# Designing a minibinder for cytochrome c

The target is cytochrome c from Pseudomonadota.

Target sequence: MRLKTHFCTTALIALSASLLACQEPAEPEAPVPGRWYTATQASSGEGLFQAHCASCHGDRAQGLAEDWRKTDADGNYPPPPLNGSAHAWHHPMAVLQRTIVNGGAPVSGVMPGFGETLSEAEVRAVIAYFQSLWADETYARWQEINAR

Starting binder sequence: SKARAARYAKRAREKYQEFKEEEPEEYAEPLALADEVLDELEDEEEEDEDDDEEIDHAIDQISLEGGPEKQLDVLKKLRDAL

Here is the predicted structure of the unmutated complex.
């Protein structure tokens, strides 16, 4: 019957309005291909790294000491490179996060803890930034270690 | 305590075997010193296993911060305290 068809058309319009009214949340940003982090996490992590980390680790996480394995005049190990040229990629995400949160004190190091300064998401963003400096081969080896 | 020292040396030995897979020559000396510490402790390690995760994280962090050189420093201090 034509009245039912017109009612179905009105229902289709109402259904269309319902779809608009039930606007889906924005799609989550996809991770960088082959990485766990998004481009936004790495970018926001760069800002946090420059503000909190770069004065000791270098603007590109290259480290500032000639040899990070030699103690300085005070007997302290200098801040290591985090750009993949030292040992950061040997250690799973939990160790990287814990090191940033607690700082060096648990192992007699001099790095300050950031657990009261950076949120968990901000700590992950900092890690995303310095991991973004890792060659794909280095990241892939880390990914295997991290999955263990 | 001696019990915690023994647990640490056991975990360190296992972790250094893992690190050697990635850096084969770097951890030979730390491994030998961990064995020396275990030998000194005479197997008197009726021990609480709840600390293993924390110990493993510390061993990893030591290598992250100063490589096998810092591992040696830590083990020497541990041995000297015995």
């Amino acid at each position: 019957m034509r009245l039912k068809t017109h009612f179905c058309t009105t229902a289709l319009i109402a259904l269309s309005a319902s779809l608009l009214a039930c606007q889906e949340p924005a799609e989550p940003e996809a991770p960088v291909p082959g990485r766990w982090y998004t481009a936004t996490q790495a970018s926001s992590g760069e800002g946090l790294f420059q503000a909190h980390c770069a004065s000791c680790h270098g603007d590109r996480a290259q480290g500032l000491a000639e040899d990070w394995r030699k103690t300085d005049a005070d007997g302290n190990y200098p801040p290591p490179p985090l750009n993949g040229s030292a040992h950061a990629w040997h250690h799973p995400m939990a160790v990287l996060q814990r090191t940033i949160v607690n700082g060096g004190a648990p192992v007699s190091g001099v790095m300050p803890g950031f657990g009261e300064t950076l949120s968990e998401a901000e700590v992950r963003a900092v890690i995303a930034y310095f991991q973004s400096l890792w060659a794909d081969e280095t990241y892939a080896r880390w990914q295997e270690i991290n999955a263990r | 305590s001696k019990a915690r020292a023994a647990r640490y040396a056991k975990r360190a030995r296992e972790k250094y075997q893992e690190f050697k897979e990635e850096e084969p020559e770097e951890y030979a000396e730390p491994l030998a010193l961990a064995d020396e510490v275990l030998d000194e402790l005479e197997d008197e390690e009726e021990e609480d296993e709840d600390d293993d995760e924390e110990i493993d994280h510390a061993i990893d962090q030591i290598s992250l911060e100063g490589g096998p050189e810092k591992q040696l420093d830590v083990l020497k201090k541990l041995r000297d305290a015995l």

Every structure and outcome here is a model's prediction, and none has been tested experimentally.

## Around target H87, H91 and Y77

We begin with the mutation Y27->S in the binder's second helix, where the tyrosine only grazes target H87. This variant is predicted to bind far worse, so the starting design remains our baseline. The model finds no convincing placement for it. That faint contact hardly explains the loss, though the ring may help support the binder's own fold.

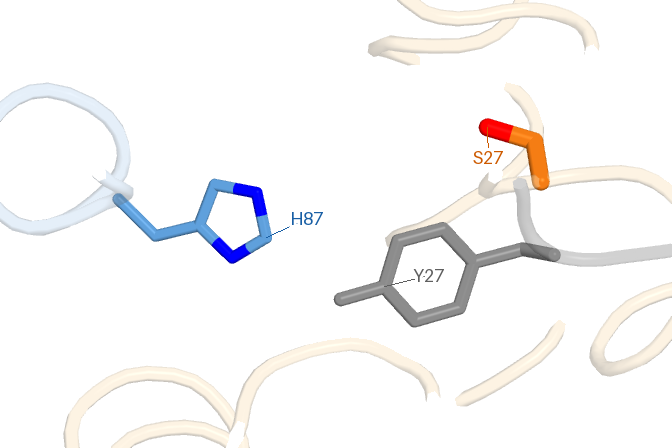
Y27->S beside target H87, with the old side chain in gray, the new one in orange and target residues in blue. Each close-up shows one of several predicted models, with close polar atoms joined by dashes; some don't hold up in repeat predictions, and the text doesn't count them.

Now take D60->S, E65->K and E69->D together. Binder D60 rests against target H91 and V95, with a backbone hydrogen bond to H91. Binder E65 skims several target residues, including P80 and V107, while binder E69 lies against target R69 and Y77, with a backbone hydrogen bond to Y77. We get a large predicted loss and no reliable complex, so we can't assign the blame.

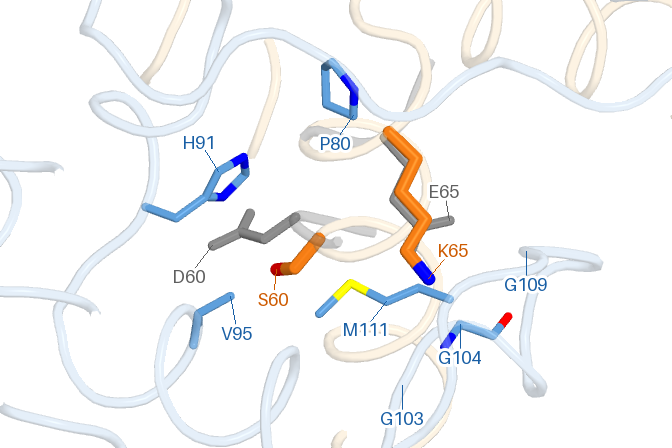
E65->K and D60->S, with target residues including P80, H91, V95 and M111.

What about L64->F, in the third helix? The leucine sits against target H91. Predicted binding is about the same, and we keep the baseline. The phenylalanine reaches target L82, L96 and T99 as well as H91, but binder D60 loses its hold on H91. There seems to be room for a ring here, with gains and losses cancelling.

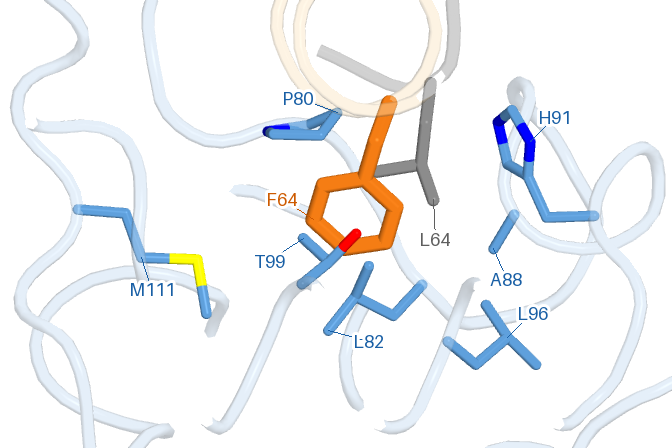
L64->F among target residues including L82, H91, L96 and T99.

Nearby, I62->V trims one carbon from a side chain that leans on target V107. By the model, this variant is less likely to bind, and its position on the target becomes uncertain. Perhaps the hydrophobic contact needs isoleucine's extra reach. We keep I62.

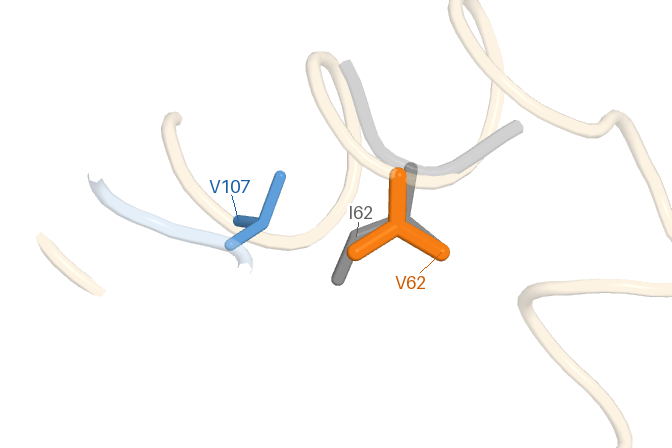
I62->V next to target V107.

With E69->L, we change only the glutamate that lies against target R69 and Y77. This is expected to reduce affinity sharply, and no dependable binding arrangement emerges. Leucine offers neither charge nor side-chain hydrogen bonding, which plausibly makes it a poor neighbour for the arginine.

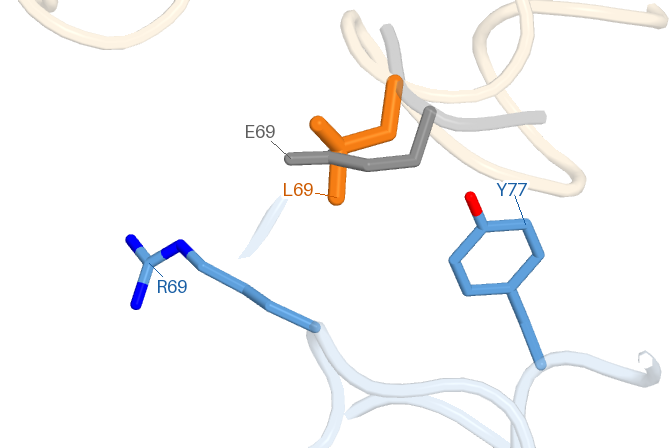
E69->L with target R69 and Y77.

Next we combine E54->N, E69->Q and K70->H. Binder E54 forms a salt bridge with target R98, and E69 has the contacts we just saw. Binder K70 lies along target Y77, makes a backbone hydrogen bond with it, and also bonds to the backbone of target V107. The variant is predicted to bind better, and all three mutations enter the baseline.

Curiously, binder N54 has no lasting contact, Q69 only brushes its two partners, and H70 keeps just the packing against target Y77. The first helix also trades contacts, with binder F19 moving from target H91 to W89 and H90. None of this clearly explains the gain, but it suggests that position 69 can do without a negative charge.

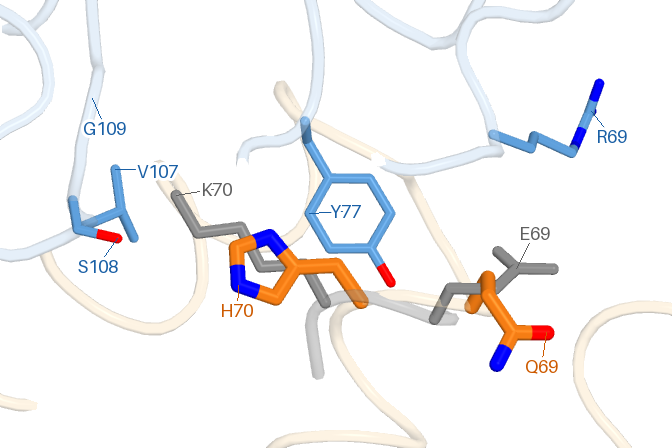
K70->H and E69->Q, with target residues including R69, Y77 and V107.

## The target's V95 to V107 stretch and its neighbours

Consider Q61->L, in the third helix. In our current baseline, the glutamine makes only glancing contact with target G103 and G104. The mutation is expected to enhance affinity, and we carry it forward. Leucine settles against target T99, P106 and V107. Their methyl groups and proline ring form a largely nonpolar patch, which probably suits a hydrocarbon better than an amide.

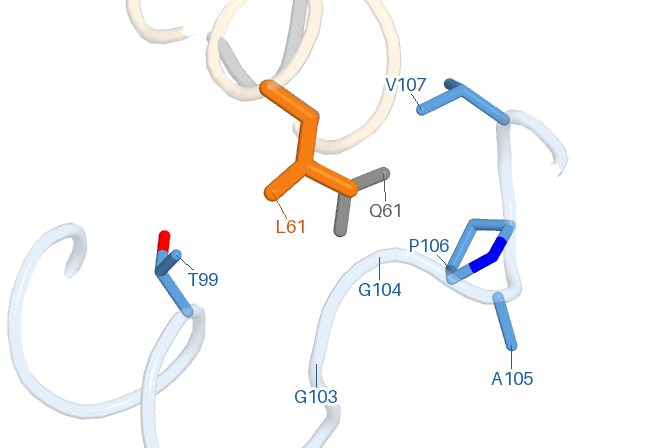
Q61->L beside target T99 and the stretch from G103 to V107.

Now we try F19->L, H57->N and E65->L. Binder F19 contacts target H90 and H91, binder H57 contacts target R98 and P106, and binder E65 skims target Y77, G109 and M111. The predicted loss is large, so the baseline stands.

Binder L19 retains only target H90, N57 hydrogen-bonds to target R98, and L65 brushes many residues without settling against any. Binder D60 and S63 also lose contacts with target H91. A looser grip on that histidine may be the cost, though we can't trace it to one mutation.

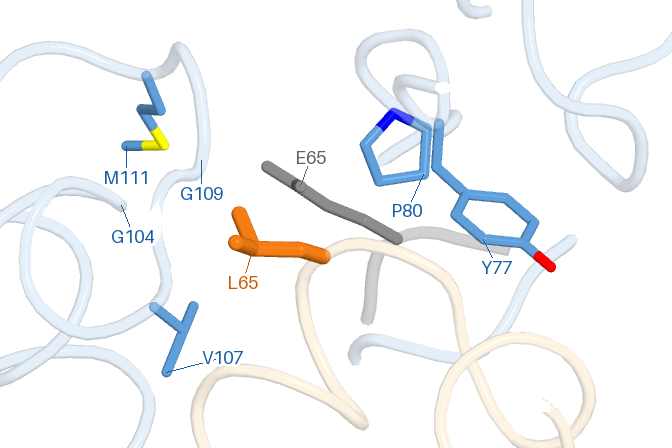
E65->L among target Y77, P80, G104, V107, G109 and M111.

Another variant carries L61->M, L64->A and P68->A. Binder L61 covers its nonpolar patch, L64 sits against target A88, H91 and T99, and P68 grazes target H87. The model rates this combination much less likely to bind. Methionine spreads toward target M111 and A68 still grazes target H87, but A64 makes only faint contacts. Shrinking position 64 may leave a gap that the other changes can't make up for.

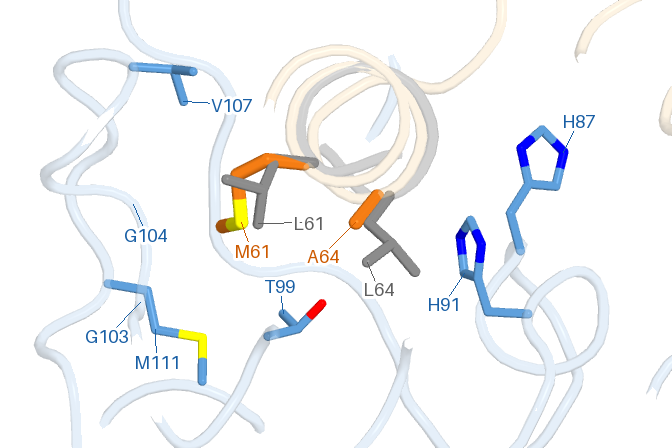
L61->M and L64->A, with target residues including H91, T99, V107 and M111.

Suppose we reverse a charge with D60->R, where the aspartate rests on target H91 and V95. Predicted binding falls steeply, and the model can't place the binder with any assurance. Target R98 is close by, so a longer, positive side chain may bring both crowding and repulsion.

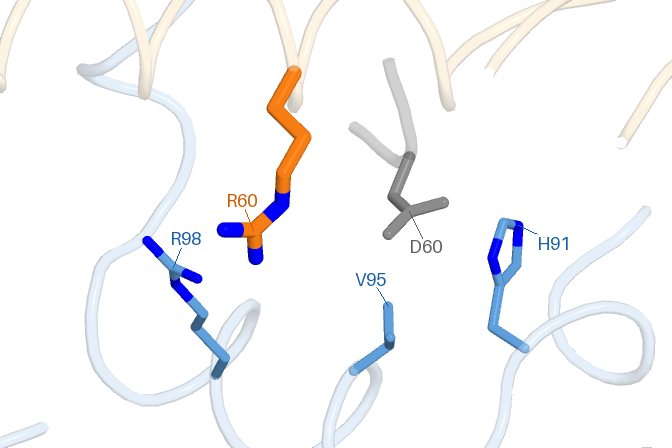
D60->R laid onto the baseline's pose, with target H91, V95 and R98.

Then come E22->D, L61->W and H70->V. Binder E22 touches target W89 and I145 and forms salt bridges with target R141 and R148. Binder L61 occupies its patch, and H70 leans on target Y77. Together they are expected to reduce affinity greatly.

Binder D22 keeps the bridge to target R148 but not to R141, W61 extends to target M111 while leaving P106, and V70 still meets target Y77. Binder E26 and I62 lose contacts with target R69 and V107, respectively. The bulky tryptophan might shift the interface, but its effect isn't isolated.

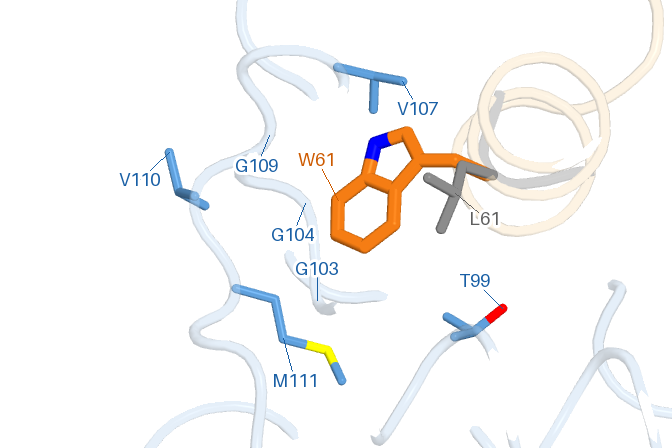
L61->W with target residues including T99, G103, V107 and M111.

## The target's histidines and the R69 loop

In the first helix, we make Y8->F, F19->L and K20->L. Of these, only F19 has steady contacts, with target H90 and H91. The result is a predicted gain, and this variant becomes the baseline.

Binder L19 touches just target H90, while binder K15 gains a hydrogen bond to target H91 and binder E18 a backbone hydrogen bond with target R148. Binder F8 and L20 make no lasting target contact, so any benefit from them may come through the binder's fold. Remember that F19->L also appeared in a predicted loss, so we can't credit it alone.

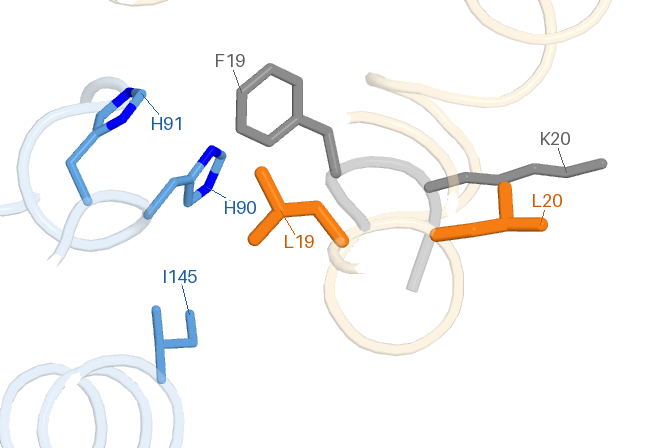
F19->L and K20->L, with target H90, H91 and I145.

What happens with G66->N? This loop glycine lightly touches target W68, R69 and Y77. The variant is far less likely to bind, by the model, and has no well-defined docking position. Glycine allows tight turns and close approaches, and this loop may depend on either.

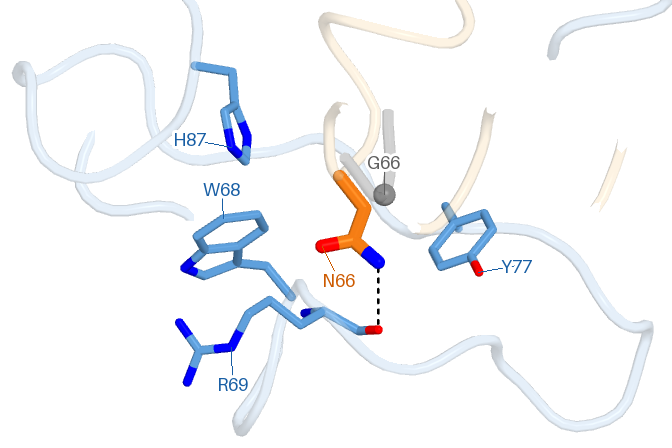
G66->N near target W68, R69, Y77 and H87.

Our next mutations are Y27->L, D60->R and S63->D. Binder Y27 now lies against target H90 and hydrogen-bonds to it. Binder D60 touches target H91 and V95 and pairs with R98, while binder S63 hydrogen-bonds to target H87 and H91. We see a large predicted loss.

Binder R60 and D63 both form hydrogen bonds in the target's histidine cluster, but L27 loses touch with the target, and the salt bridge from position 60 is gone. Apparently, the new bonds don't repay those losses.

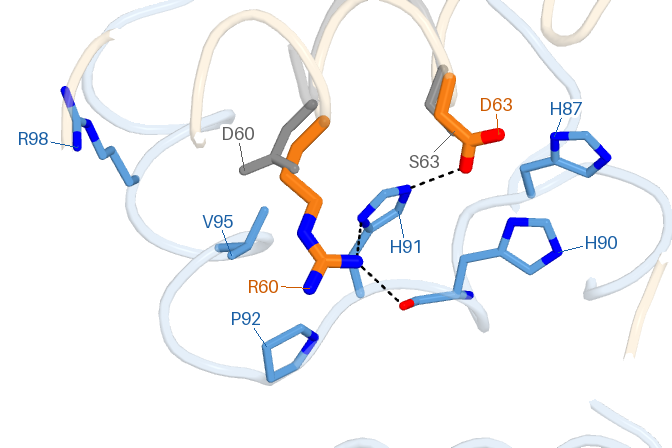
S63->D and D60->R, with target residues including H87, H90, H91 and R98.

Now consider E18->Q, D60->S and P68->L. Binder E18 has its backbone hydrogen bond with target R148, D60 has the contacts just described, and P68 brushes target R69 and H87. This variant is predicted to bind much worse, leaving no trustworthy complex to inspect. Every replacement of D60 so far accompanies a loss, which makes it a suspect, although serine is never tested alone.

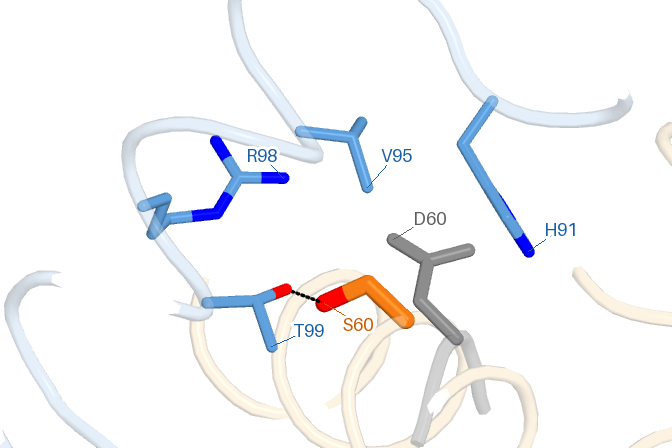
D60->S with target H91, V95, R98 and T99.

We turn to E26->R, E65->D and Q69->S. Binder E26 forms a salt bridge with target R69 and both touches and hydrogen-bonds to target H87. Binder E65 skims target W68, Y77, P80 and G109, and binder Q69 rests on target Y77. Expected affinity drops sharply, and the binder's placement is unresolved. Putting an arginine opposite target R69 could turn attraction into repulsion, though the two shortened side chains may also contribute.

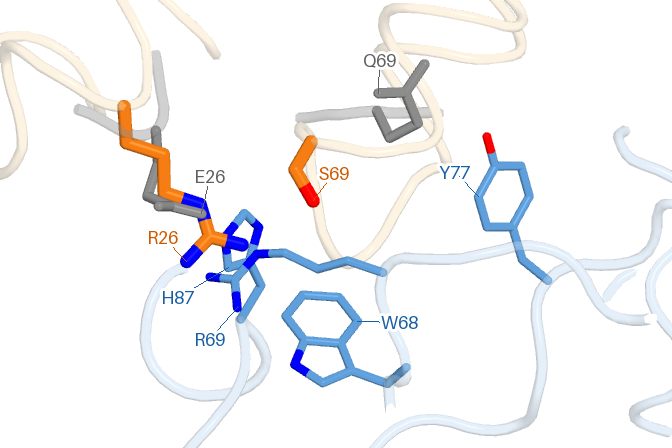
E26->R and Q69->S laid onto the baseline's pose, with target W68, R69, Y77 and H87.

## The target's C-terminal end and Y77

Here we combine E22->Y, Y27->Q and G66->Q. Binder E22 pairs with target R141 and R148, close to the like-charged E144. Binder Y27 holds target H90, and G66 grazes the target's R69 loop. By the model, binding becomes far less likely.

Binder Y22 nestles against target W89, R141, E144 and I145, and binder Q66 hydrogen-bonds to the backbone of target V107, but Q27 scarcely reaches target H90. Losing the salt bridges, the ring at 27 or the glycine presumably outweighs the added contacts.

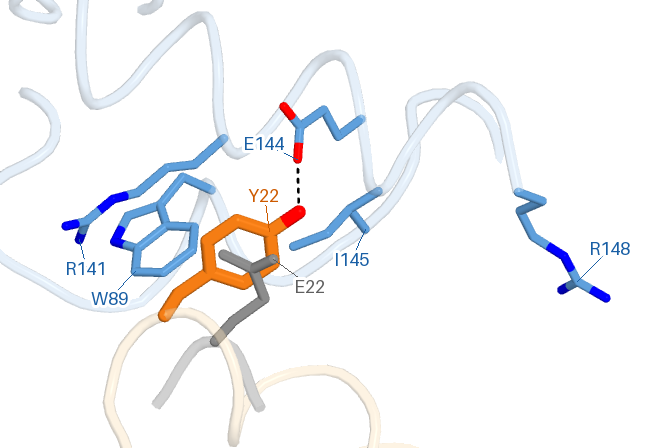
E22->Y among target W89, R141, E144, I145 and R148.

Take H70->M by itself, in the fourth helix, where the histidine leans on target Y77. It brings a large predicted loss. Methionine still meets Y77, yet binder E26, D60 and S63 each lose a contact with target H87 or H91. The compact, polar ring may position the binder in a way that a flexible chain doesn't.

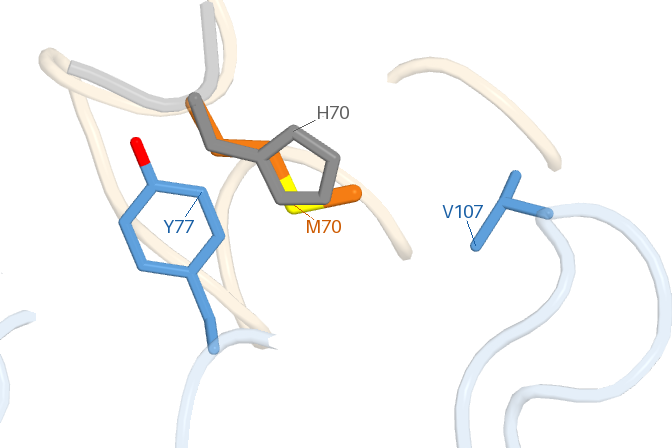
H70->M beside target Y77 and V107.

Now we make E22->T, Y27->E and D56->N. Binder E22 bridges to target R141 and R148, Y27 holds target H90, and D56 just grazes target R98. This variant is predicted to bind far worse. Binder T22 touches only target W89, E27 hydrogen-bonds to target H87, and N56 has no steady partner. Binder E26 also loses its hydrogen bond to target H87. Giving up the arginine pairings and the H90 contact is again a plausible cause.

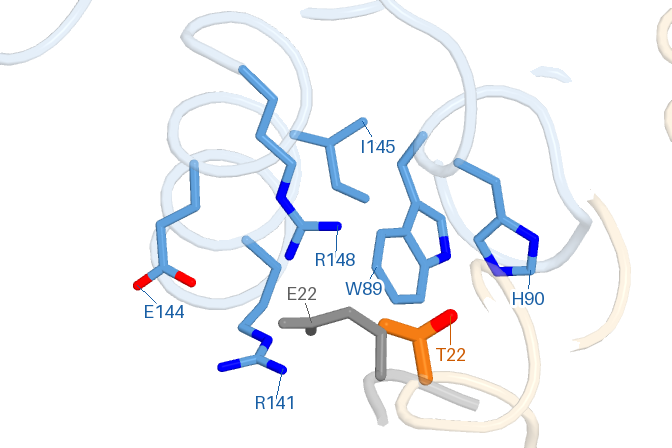
E22->T with target residues including W89, H90, R141 and R148.

## The interface as a whole

Our best design carries Y8->F, F19->L, K20->L, E54->N, Q61->L, E69->Q and K70->H. It is predicted to bind far better than the start, and the model is confident in its interface.

Final binder sequence: SKARAARFAKRAREKYQELLEEEPEEYAEPLALADEVLDELEDEEEEDEDDDENIDHAIDLISLEGGPQHQLDVLKKLRDAL

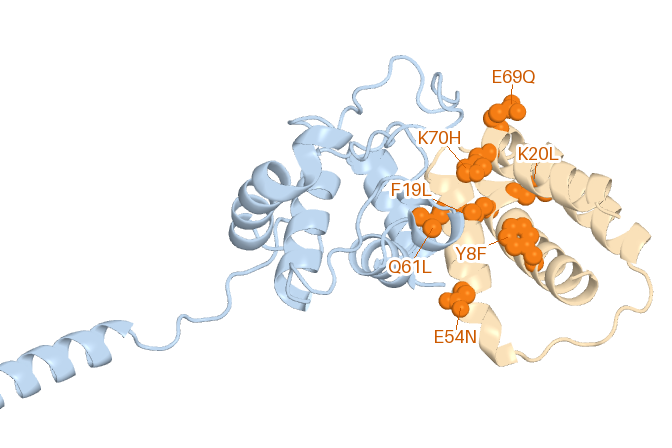
The final complex, with the target in pale blue, the binder in pale orange and side chains that differ from the start as orange spheres.

So what does this target want? The predictions favor leucine at binder position 61, against target P106 and V107, the only gain we can assign to a single mutation. Beside it, they favor isoleucine at 62 and a substantial hydrophobic residue, leucine or phenylalanine, at 64.

Around target H87, H90 and H91, the favored design offers binder Y27, D60 and S63. Acidic side chains meet the target's arginines: binder E26 with R69, binder D60 with R98, and binder E22 with R141 and R148. At target Y77, the predictions prefer a long polar side chain at binder 69 and histidine at 70. Support for positions 22, 26 and 63 comes only from combined mutations, so treat it cautiously.

The predictions argue against a positive charge at 60, leucine at 69, methionine at 70, and giving up either the ring at 27 or the glycine at 66. They also discourage trading established contacts for new ones, since several variants add contacts and are still expected to bind much worse.